User: The target is a DUF2489 domain-containing protein from Gammaproteobacteria.

Target sequence: MATSKLPKEYAQVAAVAEQMLSGQIHYLDGALQLSRLRHAVGAYENDPDFFPFIGINHEIDNLPIPGGFEYADQTLRNQYESEINASVEWAKAHSLHQCQALAERFG

Starting binder: SRRAMLERRLAYYDFYEEKYKRFEAEHKDEPDWSSGPGGSLHNEENYKRQIASIAGFKAAIRAKLAAL

The predicted pose of the binder on its target:
């Protein structure tokens, strides 16, 4: 399919979603990026493929990981390792289907 | 406050739960469809999945409120 309306942001959504699925980026960092990217692609807040990533953002905002999970202070990540891992599993349970859908939809 | 923030998030999810339930009811008789690569898939399964996820988000908020 070819269209002059596929903006750079469409490709970015697909790339982030694919990297989350492959493990190339931390799942929670990708979820935060997808939550922000919905505005760039014109998705409404109730778009079902994006909505779970808003919920993930709300759930993980109490974790003390400034600068993102991939680049957080290693001592702090080790201190909260169990909670972070549980949050990843919870996030996947609520969003993995939509992550796959976004990769297909914008890919 | 943390309690006030969590209560606002719970109200946010109550609002969108009702919105998705209304959307599901308004479209329950429509066949599966998508507006192509740029649109989300619309069907009963996806609406129900979204409503179930919101229930999970609300449960997580309630657990945090109970721990205060």
């Amino acid at each position: 399919m070819a269209t002059s309306k596929l903006p750079k942001e469409y490709a970015q959504v697909a790339a982030v979603a694919e990297q989350m699925l492959s493990g190339q980026i931390h799942y929670l960092d990708g979820a935060l990026q997808l939550s922000r990217l919905r505005h760039a692609v014109g998705a409404y807040e109730n778009d079902p493929d994006f909505f779970p990533f808003i919920g993930i953002n709300h759930e993980i905002d109490n974790l003390p990981i400034p600068g993102g999970f991939e680049y957080a202070d290693q001592t702090l990540r080790n201190q909260y390792e169990s909670e972070i891992n549980a949050s990843v599993e919870w996030a996947k349970a609520h969003s993995l289907h939509q992550c796959q859908a976004l990769a297909e939809r914008f890919g | 406050s943390r309690r006030a923030m969590l209560e606002r998030r719970l109200a946010y999810y109550d609002f969108y739960e009702e919105k998705y339930k209304r959307f599901e009811a308004e479209h329950k008789d429509e066949p599966d469809w998508s507006s192509g690569p740029g649109g989300s898939l619309h069907n009963e399964e996806n609406y129900k999945r979204q409503i179930a996820s919101i229930a999970g988000f609300k449960a997580a908020i309630r657990a945090k409120l109970a721990a205060l």

Expert: The structures here are predictions, and every binding outcome is computed from their interfaces, not measured.

User: What does S53N+K64Q do to the starting binder?

Expert: Predicted affinity is much lower, and the variant has no reliable pose. In the parent, binder S53 only grazes target H94, while K64, on the second helix, forms a salt bridge with target E59 and hydrogen-bonds to its backbone. Neutral glutamine cannot supply that charge, a plausible cost, though S53N may contribute.

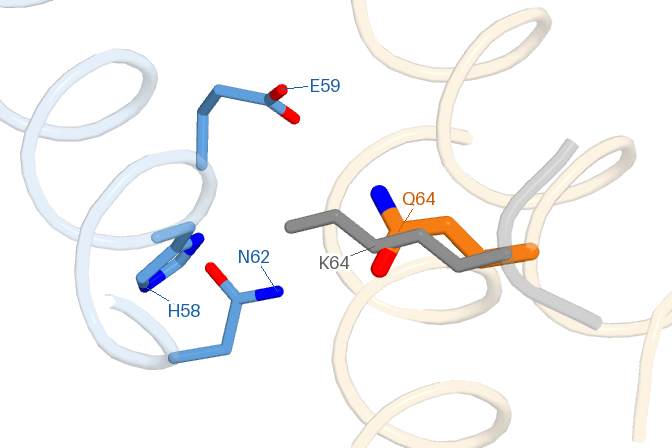
K64Q laid onto the parent's pose near target H58, E59 and N62, with the old side chain gray, the new one orange and target residues blue. In every panel, a dashed line is a polar contact in that particular model; the text follows the consensus of the predictions, so the two can differ.

User: And G38I+L41Y+F57L?

Expert: Computed binding falls sharply, again without a trustworthy pose. The parent's F57 lies against target F51, P52, G55, W90 and H94, a broad patch that leucine may be too small to cover. In the binder's loop, G38 makes a backbone hydrogen bond to target R105 and L41 brushes target D49, so enlarging them could also matter.

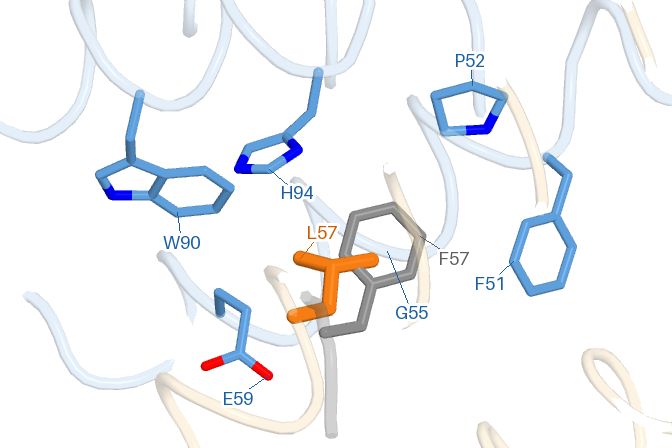
F57L among target F51, P52, G55, W90 and H94.

User: How does M5Q+G39N+Q50L fare?

Expert: It is superior by the score and becomes the parent. Binder L50 keeps the glutamine's contacts with target P48 and F51 and adds P52; leucine probably suits these nonpolar rings better. Positions 5 and 39 remain marginal. Binder R2 also gains a salt bridge to target D61, and S53 a hydrogen bond to target H94, so the credit cannot go to L50 alone.

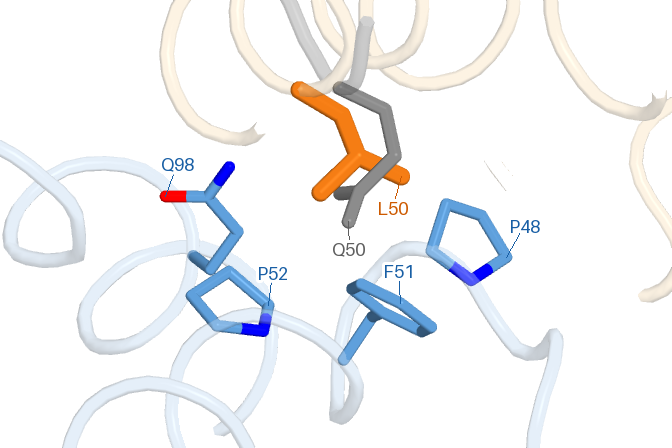
Q50L beside target P48, F51, P52 and Q98.

User: What about R2E+R49D?

Expert: This is expected to hurt considerably. The binder's salt bridge from position 2 to target D61 disappears, as one would expect when an acid faces an acid. Binder D49 hydrogen-bonds to target H97 where arginine rested against it. The pose shifts, pulling binder Y13 off target H58.

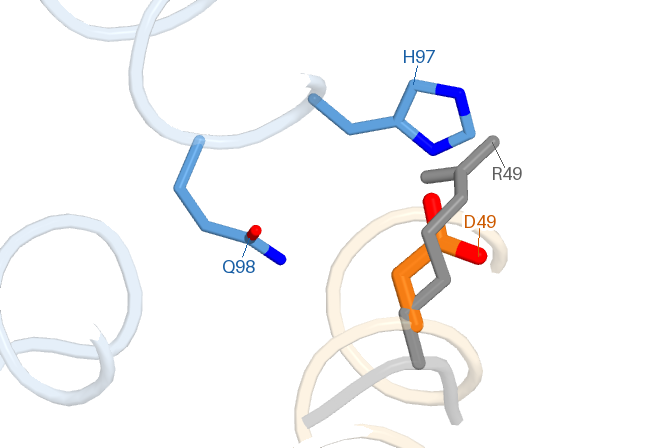
R49D near target H97 and Q98.

User: What happens with Y12Q+I54V+K64R?

Expert: Computed binding goes down. On the first helix, binder Y12 covers target E45, F51 and I54, whereas glutamine only skims target H58. Binder V54 still meets target F51, and R64 keeps the salt bridge to target E59 but not the backbone hydrogen bond. The pose moves, and losing the aromatic ring is one likely cause.

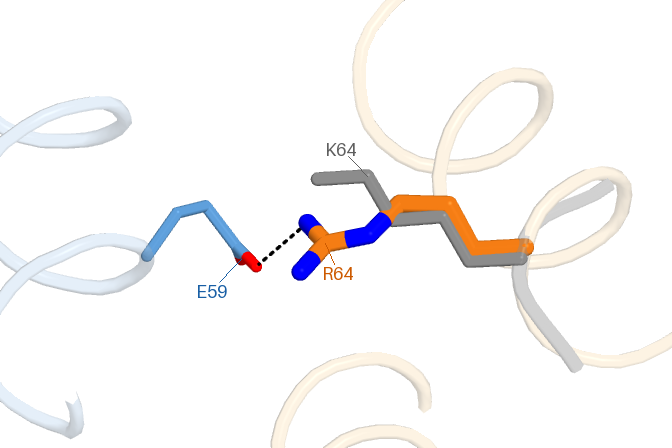
K64R beside target E59, with the old binder laid onto the new pose.

User: And F57W+K64R?

Expert: The variant is far inferior by the score, with no dependable pose. Since R64 could still reach target E59 in the previous variant, I suspect binder W57: its larger ring may not fit between target F51 and W90. Neither substitution is tested alone, however.

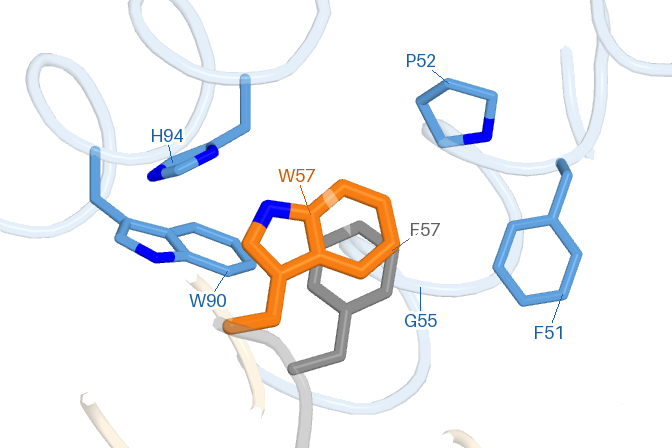
F57W among target F51, P52, G55, W90 and H94.

User: What does N39L+K64L give?

Expert: Predicted affinity drops steeply. Binder L39 now leans on target R105, but L64, with neither charge nor a side-chain hydrogen-bond donor, lets go of target E59. The binder shifts and its R2 loses target D61. The new loop contact apparently cannot replace those polar links.

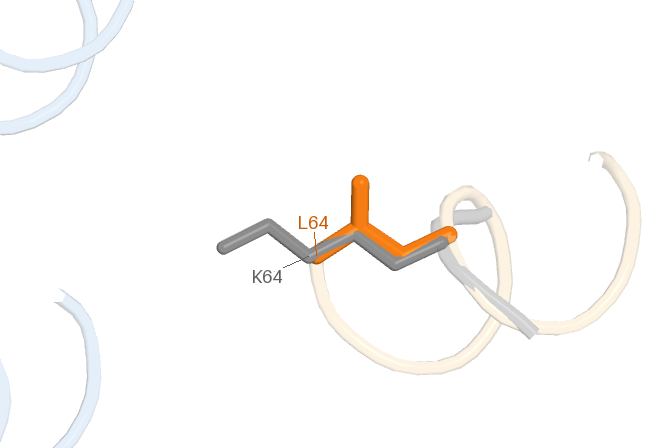
K64L, with the old binder laid onto the new pose and no target residue close enough to draw.

User: How about Y16I+I54L?

Expert: This pair is expected to enhance affinity, and it is carried forward. Binder I16 touches target E45, N46 and F51 just as tyrosine did, and binder L54 stays on target F51. Nearby, binder Y12 gains a hydrogen bond to the backbone of target E45, while L50 loses target F51. The side chains may fit together better, but the contacts offer no clear explanation.

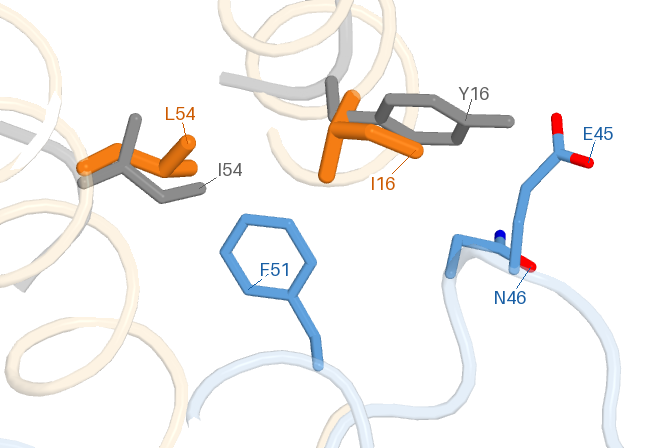
Y16I and I54L near target E45, N46 and F51.

User: And Y12F+G56S?

Expert: Computed binding goes up, making this the new parent. Binder F12 gives up the hydrogen bond to target E45 but still covers target E45, F51, I54 and H58, suggesting that the ring matters more than the hydroxyl. Binder S56, like glycine, hardly reaches target H94. Serine might steady the helix, but the two effects cannot be separated.

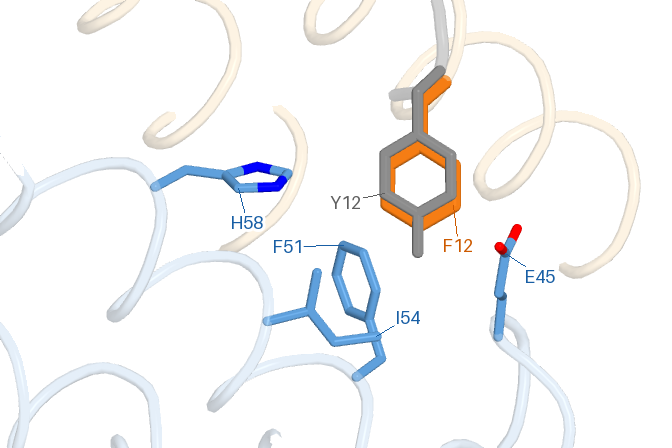
Y12F against target E45, F51, I54 and H58.

User: What comes of Q5E+L50D+A60R?

Expert: Predicted affinity is far lower. Binder D50 trades leucine's packing on target P48 and P52 for a hydrogen bond to target Q98, probably a poor exchange beside nonpolar rings. Binder E5 loses its faint contact with the similarly charged target D61. Binder R60 gains a salt bridge to target E59 and lies against W90, without rescuing the variant.

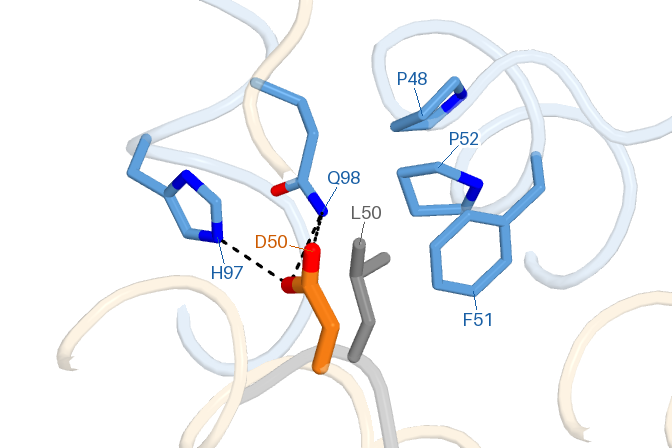
L50D near target P48, F51, P52, H97 and Q98.

User: And F12L+L50T+S56Y?

Expert: These are expected to reduce affinity substantially. Binder L12 only grazes target E45 and H58, abandoning target F51 and I54. Binder T50 touches target P48 and F51 and hydrogen-bonds to Q98 and the P48 backbone, but loses P52. Binder Y56 settles against target H94. The lost nonpolar coverage seems to outweigh these additions.

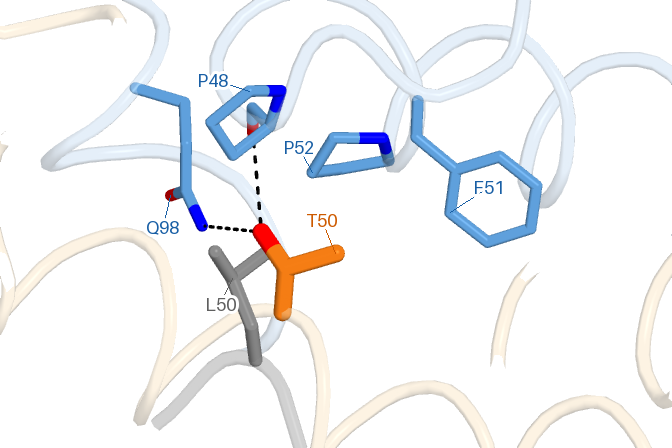
L50T near target P48, F51, P52 and Q98.

User: What about N46E+S53A in the binder?

Expert: It is inferior by the score. Binder N46 has no lasting target contact, and glutamate there brings a negative charge close to target D49. Binder A53 still touches target H94 but lacks the hydroxyl that hydrogen-bonded to it. Repulsion or the missing bond could each account for the decline, despite a new hydrogen bond from binder S56 to target W90.

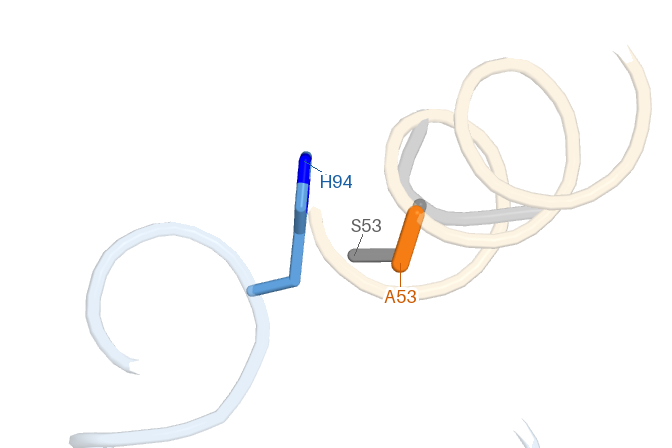
S53A beside target H94.

User: How does Q5D+N39D+R49W do?

Expert: Computed binding goes down markedly. Binder W49 both packs against and hydrogen-bonds to target H97, and D39 rests on target P48. However, binder D5 drifts from target D61, and F12 loses target I54 and H58. Weaker first-helix packing may be responsible, as may the extra negative charge facing an acidic surface.

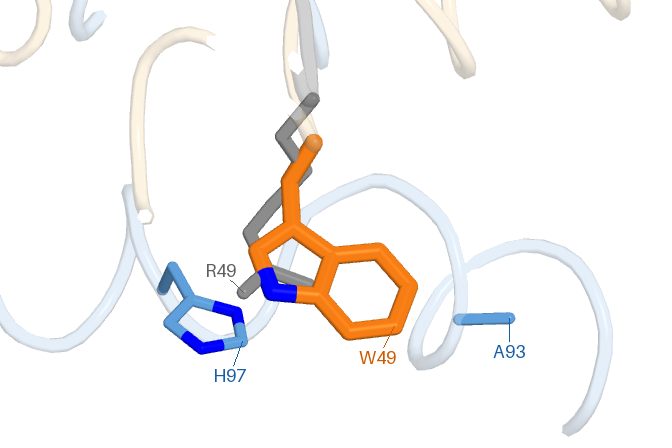
R49W near target A93 and H97.

User: And Q5L+R9Q?

Expert: The pair is expected to hurt badly. Binder R9 forms a salt bridge with target D61 and a hydrogen bond to the backbone of target H58; the shorter, neutral glutamine keeps only the packing on H58. Position 5 stays peripheral with either side chain, so R9Q is the likelier cause.

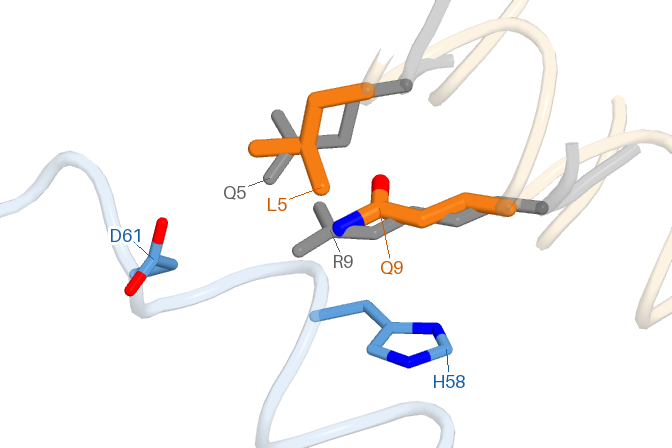
R9Q and Q5L near target H58 and D61.

User: What does Y20A+R49E do?

Expert: Predicted affinity is lower. Binder Y20 lies against target N46 and F51 and hydrogen-bonds to that asparagine's backbone, while alanine scarcely reaches it. Binder E49 swaps packing on target H97 for a hydrogen bond. The pose shifts and binder F12 leaves target F51 and I54, so Y20 may help hold the first helix in place.

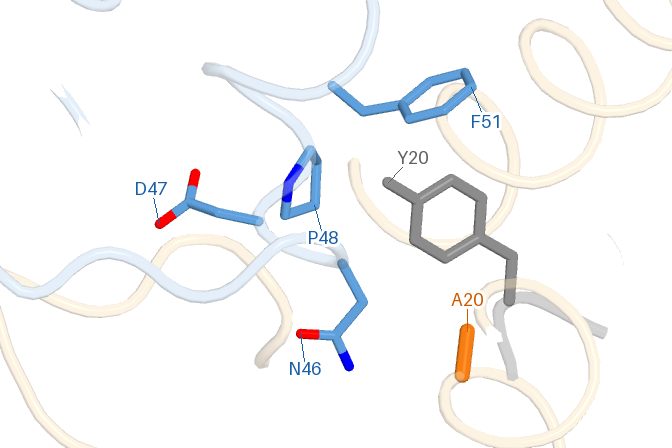
Y20A near target N46, D47, P48 and F51.

User: And I16F+L50Q+L54I?

Expert: By the score, it is much inferior. Binder F16 adds contact with target E45, binder I54 still meets target F51, and Q50 touches target P48 and F51 but not P52. These modest contact changes do not explain so large a drop. Still, the variant largely reverses earlier favorable changes, consistent with aliphatic side chains fitting better at 16 and 50.

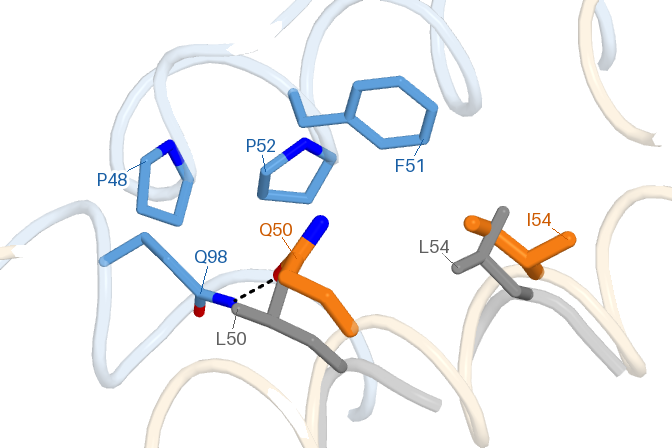
L50Q and L54I near target P48, F51, P52 and Q98.

User: How about Q5Y+Y20L+S56Q?

Expert: Computed binding drops heavily, and no pose is convincing. Leucine cannot make binder Y20's hydrogen bond to the backbone of target N46, which may matter here as with alanine. The parent's Q5 and S56 only skim target D61 and H94, respectively, but larger replacements might crowd them.

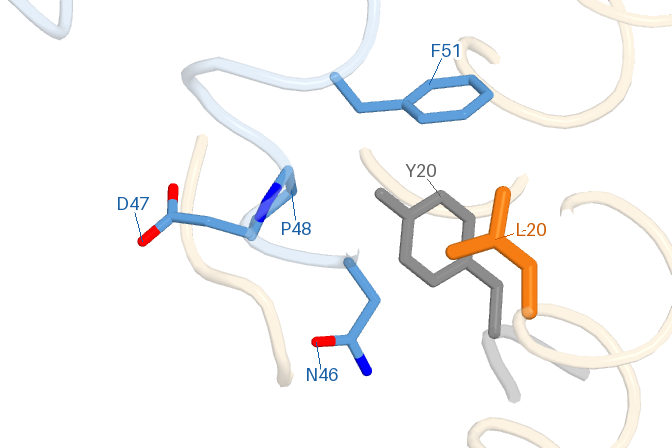
Y20L near target N46, D47, P48 and F51.

User: And N39Y+K64H?

Expert: This is expected to reduce affinity greatly, and the binder's placement is uncertain. Histidine is shorter than lysine and mostly uncharged, so it probably cannot maintain the salt bridge to target E59. Binder N39 only brushes target P48, and whether tyrosine fits there remains unclear.

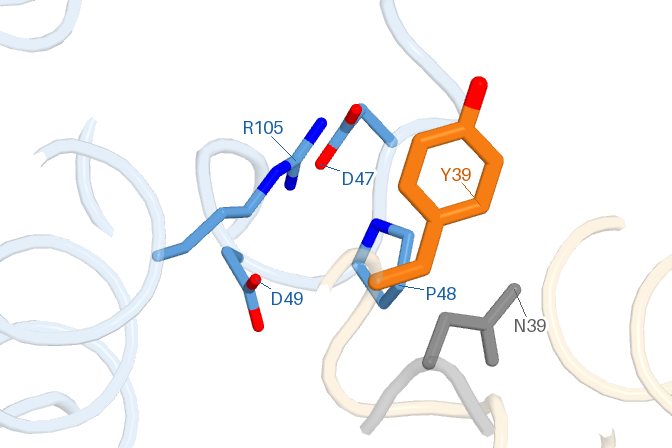
N39Y near target D47, P48, D49 and R105.

User: What happens with L54F+K64P?

Expert: Predicted affinity is much lower, and the binder adopts a different pose. Its F54 no longer holds target F51, and P64 loses target E59. Phenylalanine may be too bulky for leucine's space, while proline removes the charge and can disrupt a helix.

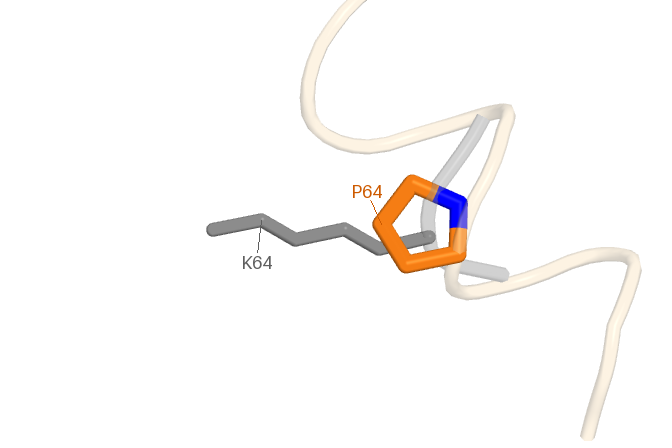
K64P, with the old binder laid onto the new pose and no target residue near enough to draw.

User: Which design is best overall, and what does this target want?

Expert: The best carries M5Q+Y12F+Y16I+G39N+Q50L+I54L+G56S. It is far superior to the start by the score, with a confidently predicted interface.

Its sequence: SRRAQLERRLAFYDFIEEKYKRFEAEHKDEPDWSSGPGNSLHNEENYKRLIASLASFKAAIRAKLAAL

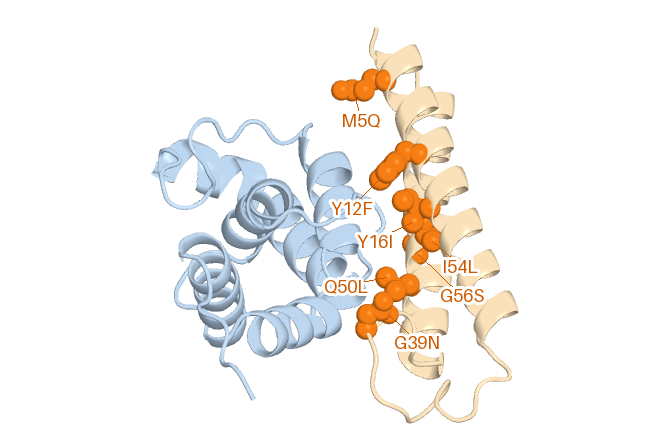
The whole final complex, with the target pale blue, the binder pale orange and side chains that differ from the start as orange spheres.

The predictions favor nonpolar packing around target F51, supplied by binder F12, Y13, I16, Y20, L54 and F57, with L50 on target P48 and P52. Shape appears to matter: an aromatic ring at 12, isoleucine at 16, leucine at 50 and 54, and phenylalanine at 57, which also reaches target W90 and H94.

Around that core, they favor positive charges, with binder R2 and R9 at target D61, K64 at target E59, and R49 lying against target H97. Hydroxyls on binder Y13, Y20 and S53 suit hydrogen bonds to target H58, the target's N46 backbone and target H94, respectively.

Because the substitutions come in groups, individual preferences remain inferences. The predictions argue against placing acids near target D49 or D61, removing the binder's salt bridges, shrinking its side chains at 12 or 20, resizing F57, and trading nonpolar packing for an extra hydrogen bond.